User: The target is a DUF982 domain-containing protein from Rhizobium sp. TH2.

Target sequence: MQVIETFWRKPITVRLQNSLQHTFHSLEDTIDFLEKEWPVKFGVHHRRALDLCRAAAKRMVATEAAREALISACLEANMPLVMNFPSSPQQPQPQVLP

Starting minibinder: MKKLSKKELKEVKKALKKMIKEEKKEFPRLLKYFMSPEELKENLIEVAKERGIPNFEEGIEYLTDYIEEELN

Predicted complex (target, then binder):
């Protein structure tokens, strides 16, 4: 079975509850993380993100809608978006860019 | 702003109905995740762009009643 991966135009980086950073590169990786590694069970935004990401992988919902749903699920789980990923212990500077 | 021909609008309406039917079949809860007709319309415009459906953004403006009915 061949799997065609759909990549986010801009990878999504979040800070996990253990303070490590995680970057979502593709819809398929995102779905796998939502299914297997999500720290909060039975969240409303978690279920919505899973449903919308699965639909986006089948090209039935806009990838931006799935992206927004993922971000909402991350906020529900206290995993805020990180705009830059530093390789040092320094905190990334917040930037408000679309 | 140019108006679509009757043929072009018919094709947009056909595409819209097909997209809604596919979403209802594959993902029965999907339409409920959109809070407004405007949100659903914006999503469908982006899907149409990703699929390469011509004239969809222009044509869907004439189909607002259909979209509202599908949300209810």
């Amino acid at each position: 079975m061949q799997v065609i991966e759909t990549f986010w135009r801009k990878p999504i980086t979040v800070r996990l509850q253990n303070s490590l950073q995680h970057t979502f590169h593709s819809l398929e990786d995102t779905i796998d993380f939502l299914e297997k590694e999500w720290p909060v069970k039975f969240g409303v935004h978690h279920r919505r993100a899973l449903d919308l990401c699965r639909a986006a992988a089948k090209r039935m919902v806009a990838t931006e809608a799935a992206r927004e749903a993922l971000i909402s699920a991350c906020l529900e789980a206290n995993m805020p978006l990180v705009m830059n990923f530093p390789s040092s212990p320094q905190q990334p500077q917040p930037q408000v860019l679309p | 702003m140019k108006k679509l021909s009757k043929k072009e609008l018919k094709e947009v309406k056909k595409a819209l109905k097909k997209m809604i039917k596919e979403e209802k079949k594959e993902f029965p809860r999907l339409l409920k995740y959109f809070m407004s007709p405007e949100e659903l319309k914006e999503n469908l415009i982006e899907v149409a762009k990703e699929r390469g459906i011509p004239n969809f953004e222009e044509g869907i403006e004439y189909l607002t009643d259909y979209i509202e009915e599908e949300l209810n």

Model: All structures and binding outcomes here are computational predictions, and none has been measured.

User: What do E26D and E39W do to the binder?

Model: Together they are predicted to be harmful. In the binder's first helix, Glu26 forms a salt bridge with target Lys58 and rests against Met60, while Glu39, in the third helix, has no lasting contact. The variant cannot be placed reliably, so the cause is unclear.

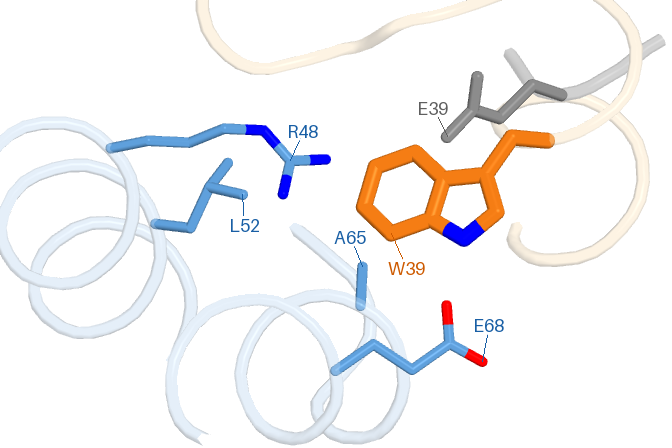
E39W laid onto the earlier pose near target Arg48, Leu52 and Ala65, with the old side chain gray, the new one orange and target residues blue. Dashes in these pictures mark polar contacts in a single prediction; only those that persist from model to model count as bonds in the text.

User: What about E23V and R29E?

Model: This variant scores far above the start and becomes the running best. Arg29, in the second helix, pairs with target Asp51 but also sits near the positive Arg47; Glu29 has no steady contact. Relieving that repulsion may outweigh losing the salt bridge. Val23 only grazes target Met60, as Glu23 does, and neither replacement can be credited alone.

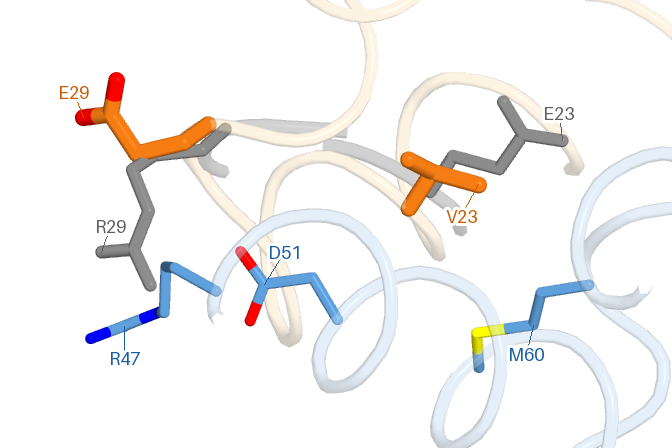
R29E and E23V with target Arg47, Asp51 and Met60.

User: And E22S with E46L?

Model: The pair is predicted to be very harmful. Ser22 sits closer against target Met60 than Glu22, and Leu46 keeps the contact with Ala62. Binder Glu26 loses its salt bridge to target Lys58, but other contacts form, so the drop has no clear explanation.

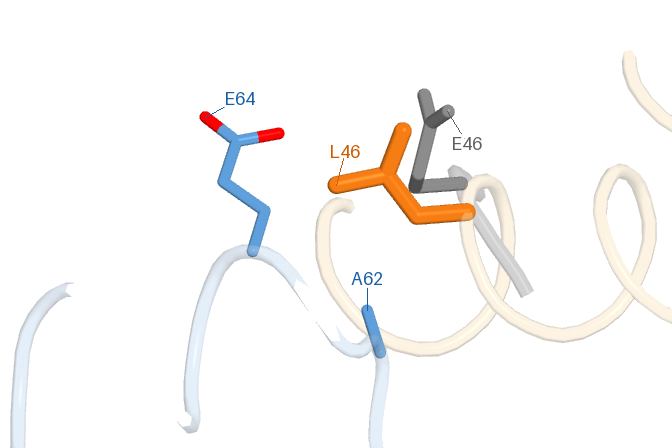
E46L with target Ala62 and Glu64.

User: How do E50S and R51E fare?

Model: They score far below the running best, with no dependable pose. Both original residues, in the third helix, hydrogen-bond with target Arg59 through backbone atoms. Shortening one side chain and reversing the neighboring charge may disturb the fit against this target loop.

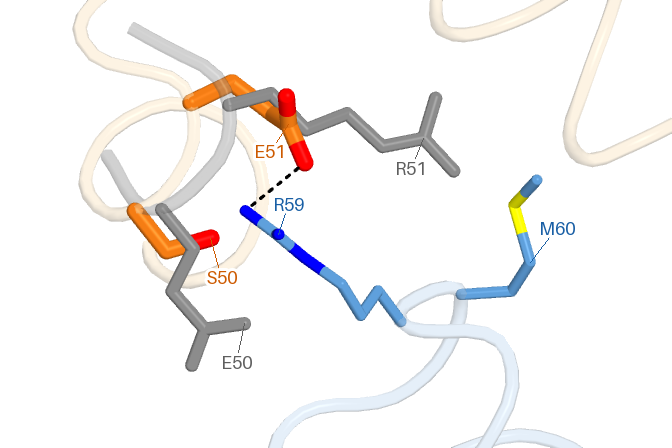
R51E and E50S with target Arg59 and Met60.

User: What happens with E22D, F27L, Y33H and E46D?

Model: The predicted harm is large. Phe27, in a binder loop, covers target Arg54, Ala55, Lys58 and Met60, whereas Leu27 holds none of them. His33 retains the contacts of Tyr33, including its hydrogen bond to target Asp51, and Asp22 and Asp46 touch target Met60 and Ala62 respectively. Losing the broad phenyl ring is a plausible cause, though it is not isolated.

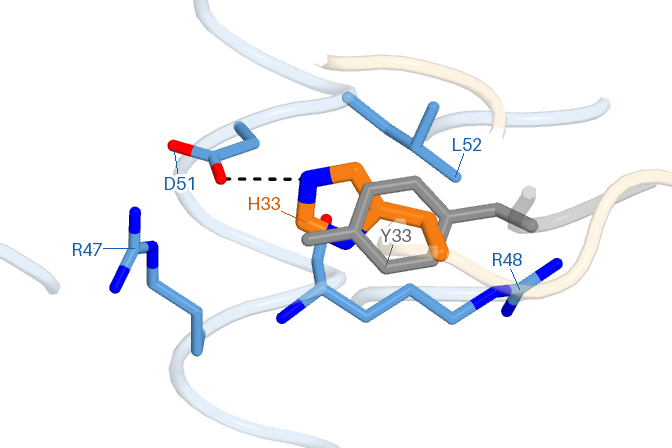
Y33H with target Arg48, Asp51 and Leu52.

User: What about F27Y and V47D?

Model: The variant lands far below the running best and has no trustworthy pose. Tyr27 adds a hydroxyl to the ring covering target Ala55 and Met60, and Asp47 puts a charge where valine meets target Val61. Either could be costly to bury against nonpolar groups.

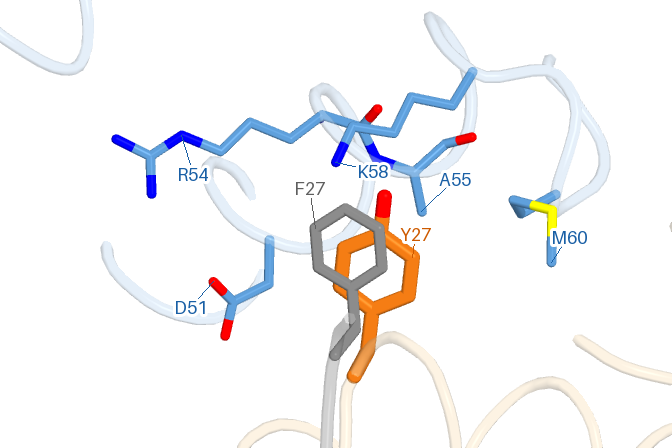
F27Y with target Arg54, Ala55, Lys58 and Met60.

User: And L30I, F34V, E46S and V47N?

Model: These are predicted to be strongly harmful, leaving the placement uncertain. Binder Leu30, Phe34 and Val47 together cover target Leu52 and Val61, and Glu46 meets Ala62. A smaller residue at 34 and a polar one at 47 may weaken this hydrophobic cover.

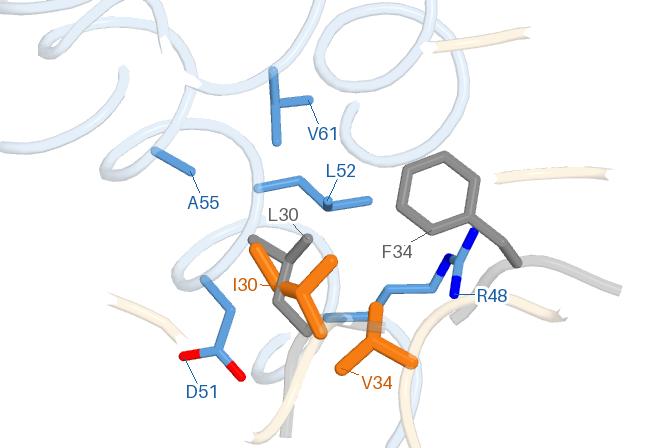
L30I and F34V with target Leu52, Ala55 and Val61.

User: How about L30D with E46Y?

Model: It scores far below the running best, and no reliable complex emerges. Asp30 brings a charge where leucine lies against target Leu52 and Val61, probably a poor match. Tyr46 adds bulk beside target Ala62, which may also matter.

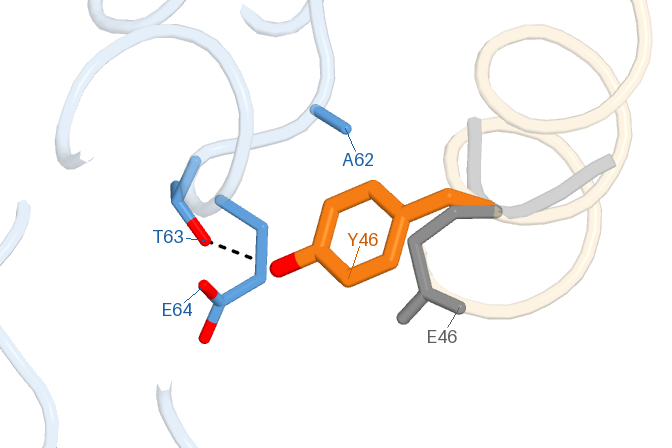
E46Y with target Ala62, Thr63 and Glu64.

User: What do Y33L and V47A do?

Model: They are predicted to do substantial harm. Tyr33 lies against target Arg48, Asp51 and Leu52 and hydrogen-bonds to Asp51; Leu33 merely brushes Arg47. Ala47 still reaches target Val61, but binder Leu30 no longer does. Both the lost ring and the thinner hydrophobic cover could contribute.

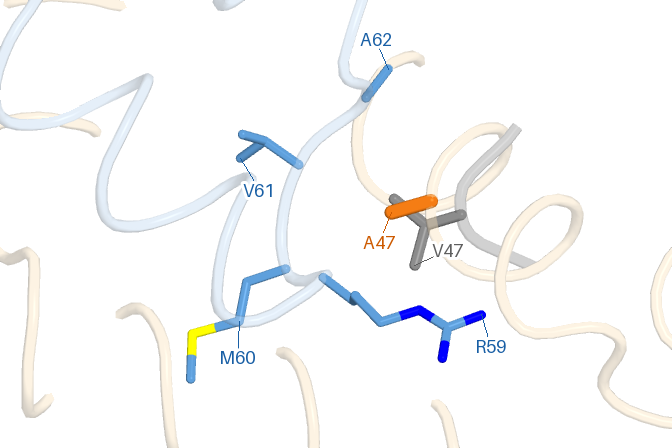
V47A with target Met60, Val61 and Ala62.

User: What about E26D, L30I and F34Y?

Model: This combination scores far below the running best. It shortens the acid paired with target Lys58, reshapes the side chain on Leu52 and Val61, and adds a hydroxyl to the ring on Leu52. Without a credible pose, contacts cannot explain why such conservative replacements cost so much.

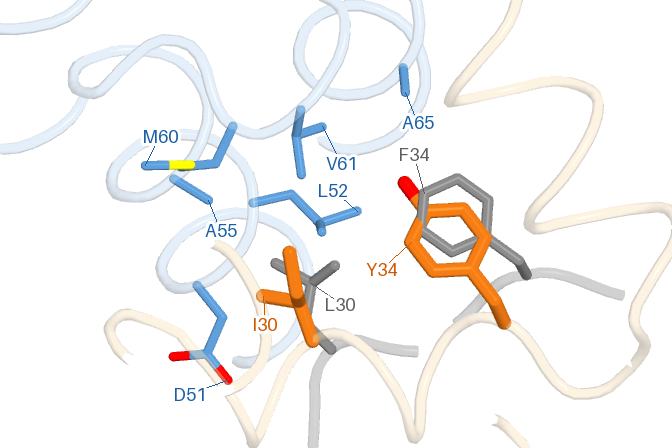
L30I and F34Y with target Asp51, Leu52 and Val61.

User: And E26A, N43D, E46P and R51K?

Model: The set is predicted to be very harmful, with no settled pose. Ala26 cannot form a salt bridge with target Lys58, and Lys51 alters the partner of Arg59. Asn43 hydrogen-bonds to the backbone of target Ala62, and aspartate lacks its donor group. Pro46 may also distort the binder's third helix.

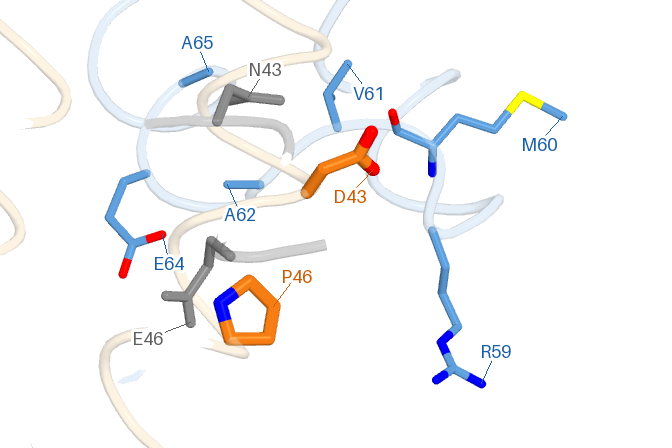
N43D and E46P laid onto the earlier pose near target Val61 and Ala62.

User: How do K21S, Y33D, L40F and L63F fare?

Model: They fall far below the running best. Binder positions 21, 40 and 63 have no steady target contact before or after. Asp33 gives up tyrosine's contacts with target Arg48, Asp51 and Leu52 and only skims Arg47. That loss seems a likely cause, although the other replacements could affect the fold.

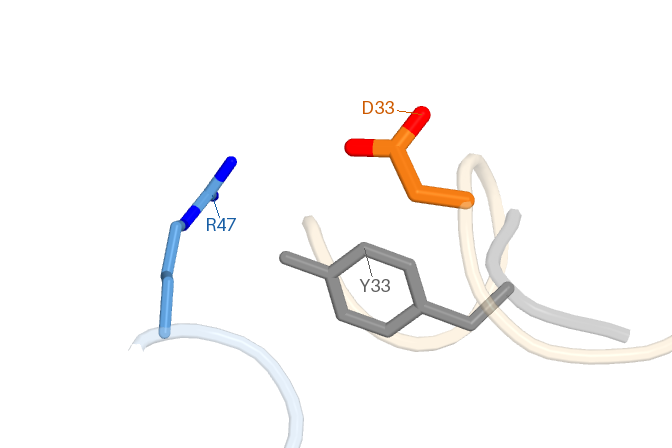
Y33D near target Arg47, with the old binder laid onto the new pose.

User: What happens with A15S, L30I, Y33D and N43F?

Model: Considerable harm is predicted, and the binder shifts. Phe43 lies on target Asp51, Leu52 and Ala55, away from asparagine's site at Val61 and Ala62. Ile30 makes a backbone hydrogen bond with target Arg47, Asp33 hardly touches the target, and position 15 stays uninvolved. The hydrogen bonds to target Arg59 disappear, and the new contacts apparently fail to compensate.

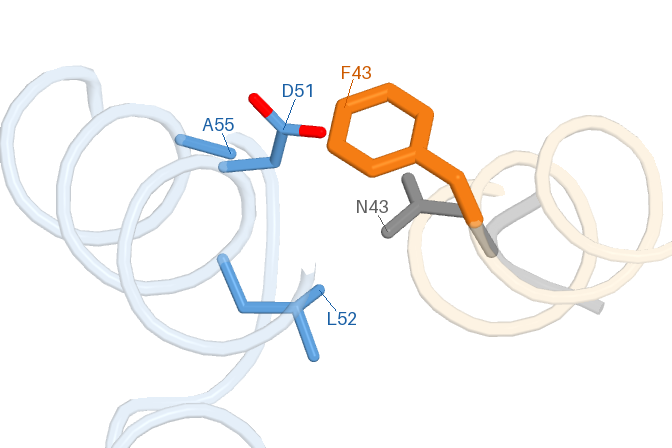
N43F near target Asp51, Leu52 and Ala55, with the old binder laid onto the new pose.

User: What about Y33Q and V47M?

Model: The score is far below the running best, and the pose is unreliable. Gln33 can hydrogen-bond but has no ring to lay against target Arg48 and Leu52. Met47 is hydrophobic, yet may be too long for valine's place beside target Val61.

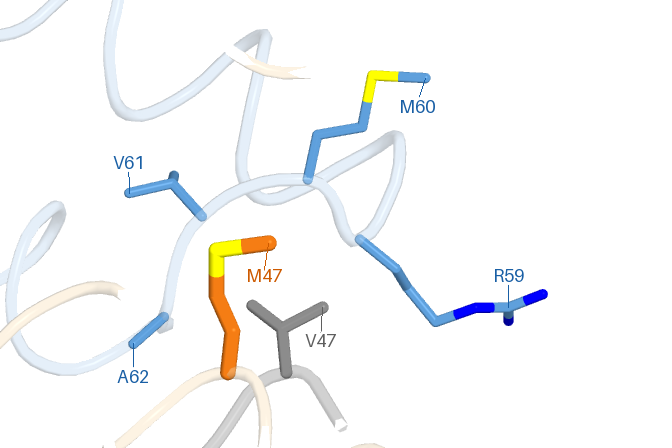
V47M with target Met60, Val61 and Ala62.

User: And F34Y, E46L and R51I?

Model: These are predicted to be helpful, and the variant becomes the running best. Phe34 touches only target Leu52, while Tyr34 also reaches Arg48 and hydrogen-bonds to Asp51, taking over those contacts from binder Tyr33. Leu46 stays on target Ala62. Ile51 trades a hydrogen bond for packing against target Arg59, removing a positive charge beside it. F34Y and E46L each appear in a poorer variant too, so context seems to matter.

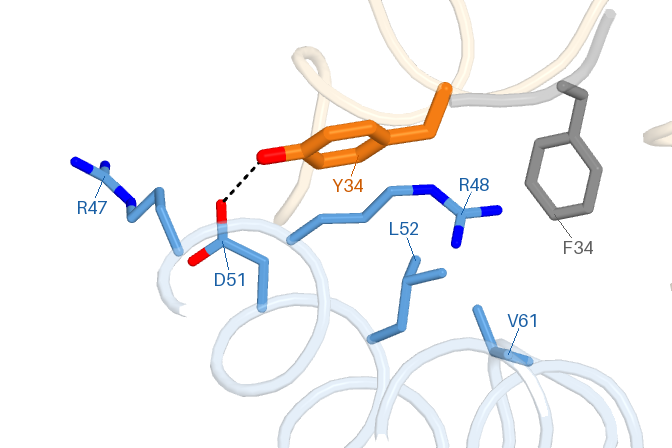
F34Y with target Arg48, Asp51 and Leu52.

User: What do F27L and L46F do?

Model: They score far below the new running best, with no convincing pose. Leu27 removes the ring from target Ala55 and Met60, and Phe46 may crowd Ala62. The result fits a need for phenylalanine at 27 without proving it.

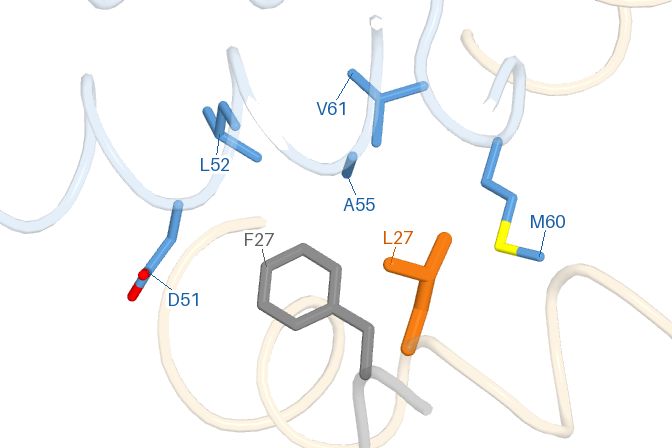
F27L with target Ala55 and Met60.

User: How about E22D and L30F?

Model: The pair is predicted to be markedly harmful. Asp22 keeps only a faint contact with target Met60. Phe30 lies against target Asp51 rather than Val61, and binder Ile51 loses target Arg59. The ring may be too bulky for leucine's place.

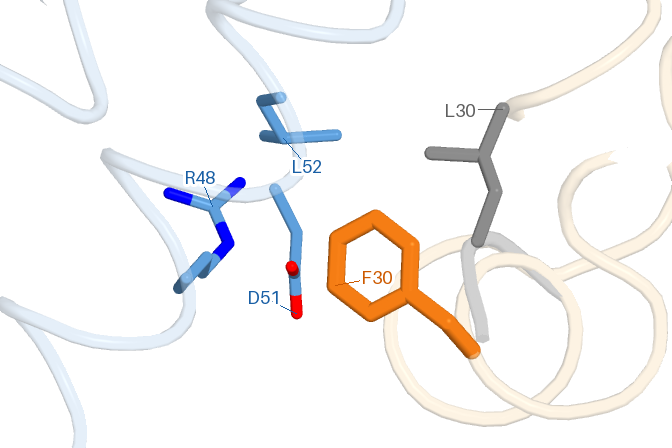
L30F near target Arg48, Asp51 and Leu52, with the old binder laid onto the new pose.

User: What about K21A, E22S, E26D and L30I?

Model: This variant scores above the running best and replaces it. Position 21 remains out of contact, Ser22 keeps target Met60, and Ile30 keeps Val61. Asp26 loses both Met60 and the Lys58 salt bridge, while binder Glu29 now touches the like-charged target Asp51. These contacts do not explain the gain.

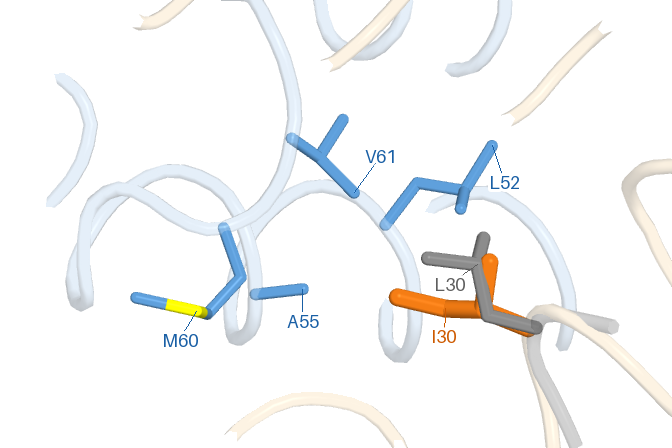
L30I with target Leu52, Ala55 and Val61.

User: Which design is best overall?

Model: That last variant, which scores far above the start and has a confidently predicted interface. It carries K21A, E22S, E23V, E26D, R29E, L30I, F34Y, E46L and R51I.

Final sequence: MKKLSKKELKEVKKALKKMIASVKKDFPEILKYYMSPEELKENLILVAKEIGIPNFEEGIEYLTDYIEEELN

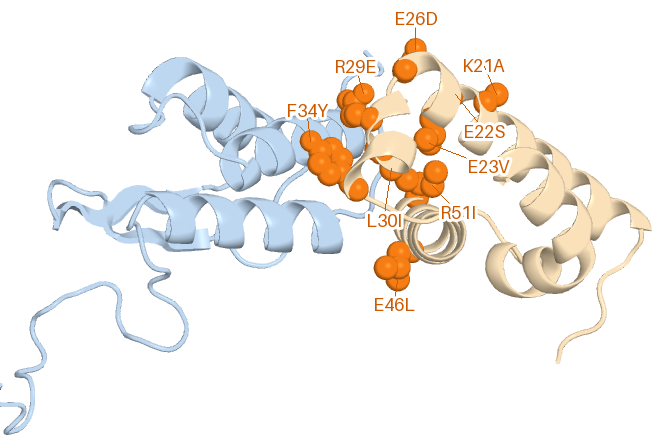
The final complex, with the target pale blue, the binder pale orange and side chains that differ from the start as orange spheres.

User: What does this target want from a binder?

Model: The predictions favor covering its helix from Arg48 to Lys58 and the following loop. On the binder, that means phenylalanine at 27 over target Ala55 and Met60, and tyrosine at 34 against Arg48 and Leu52, hydrogen-bonded to Asp51. Tyr33 is worth keeping, since every variant replacing it scores far lower.

Aliphatic side chains suit the loop: binder Ile30 and Val47 on target Val61, Leu46 on Ala62, and Ile51 on Arg59. Binder Asn43 and Glu50 supply hydrogen bonds to the loop backbone and target Thr63, while the salt bridge to Lys58 appears dispensable.

The predictions disfavor charge or a large ring at binder position 30, polar residues at 47, rings at 43 or 46, and possibly a positive charge near target Arg47. Each of these preferences is inferred from replacements made in combination.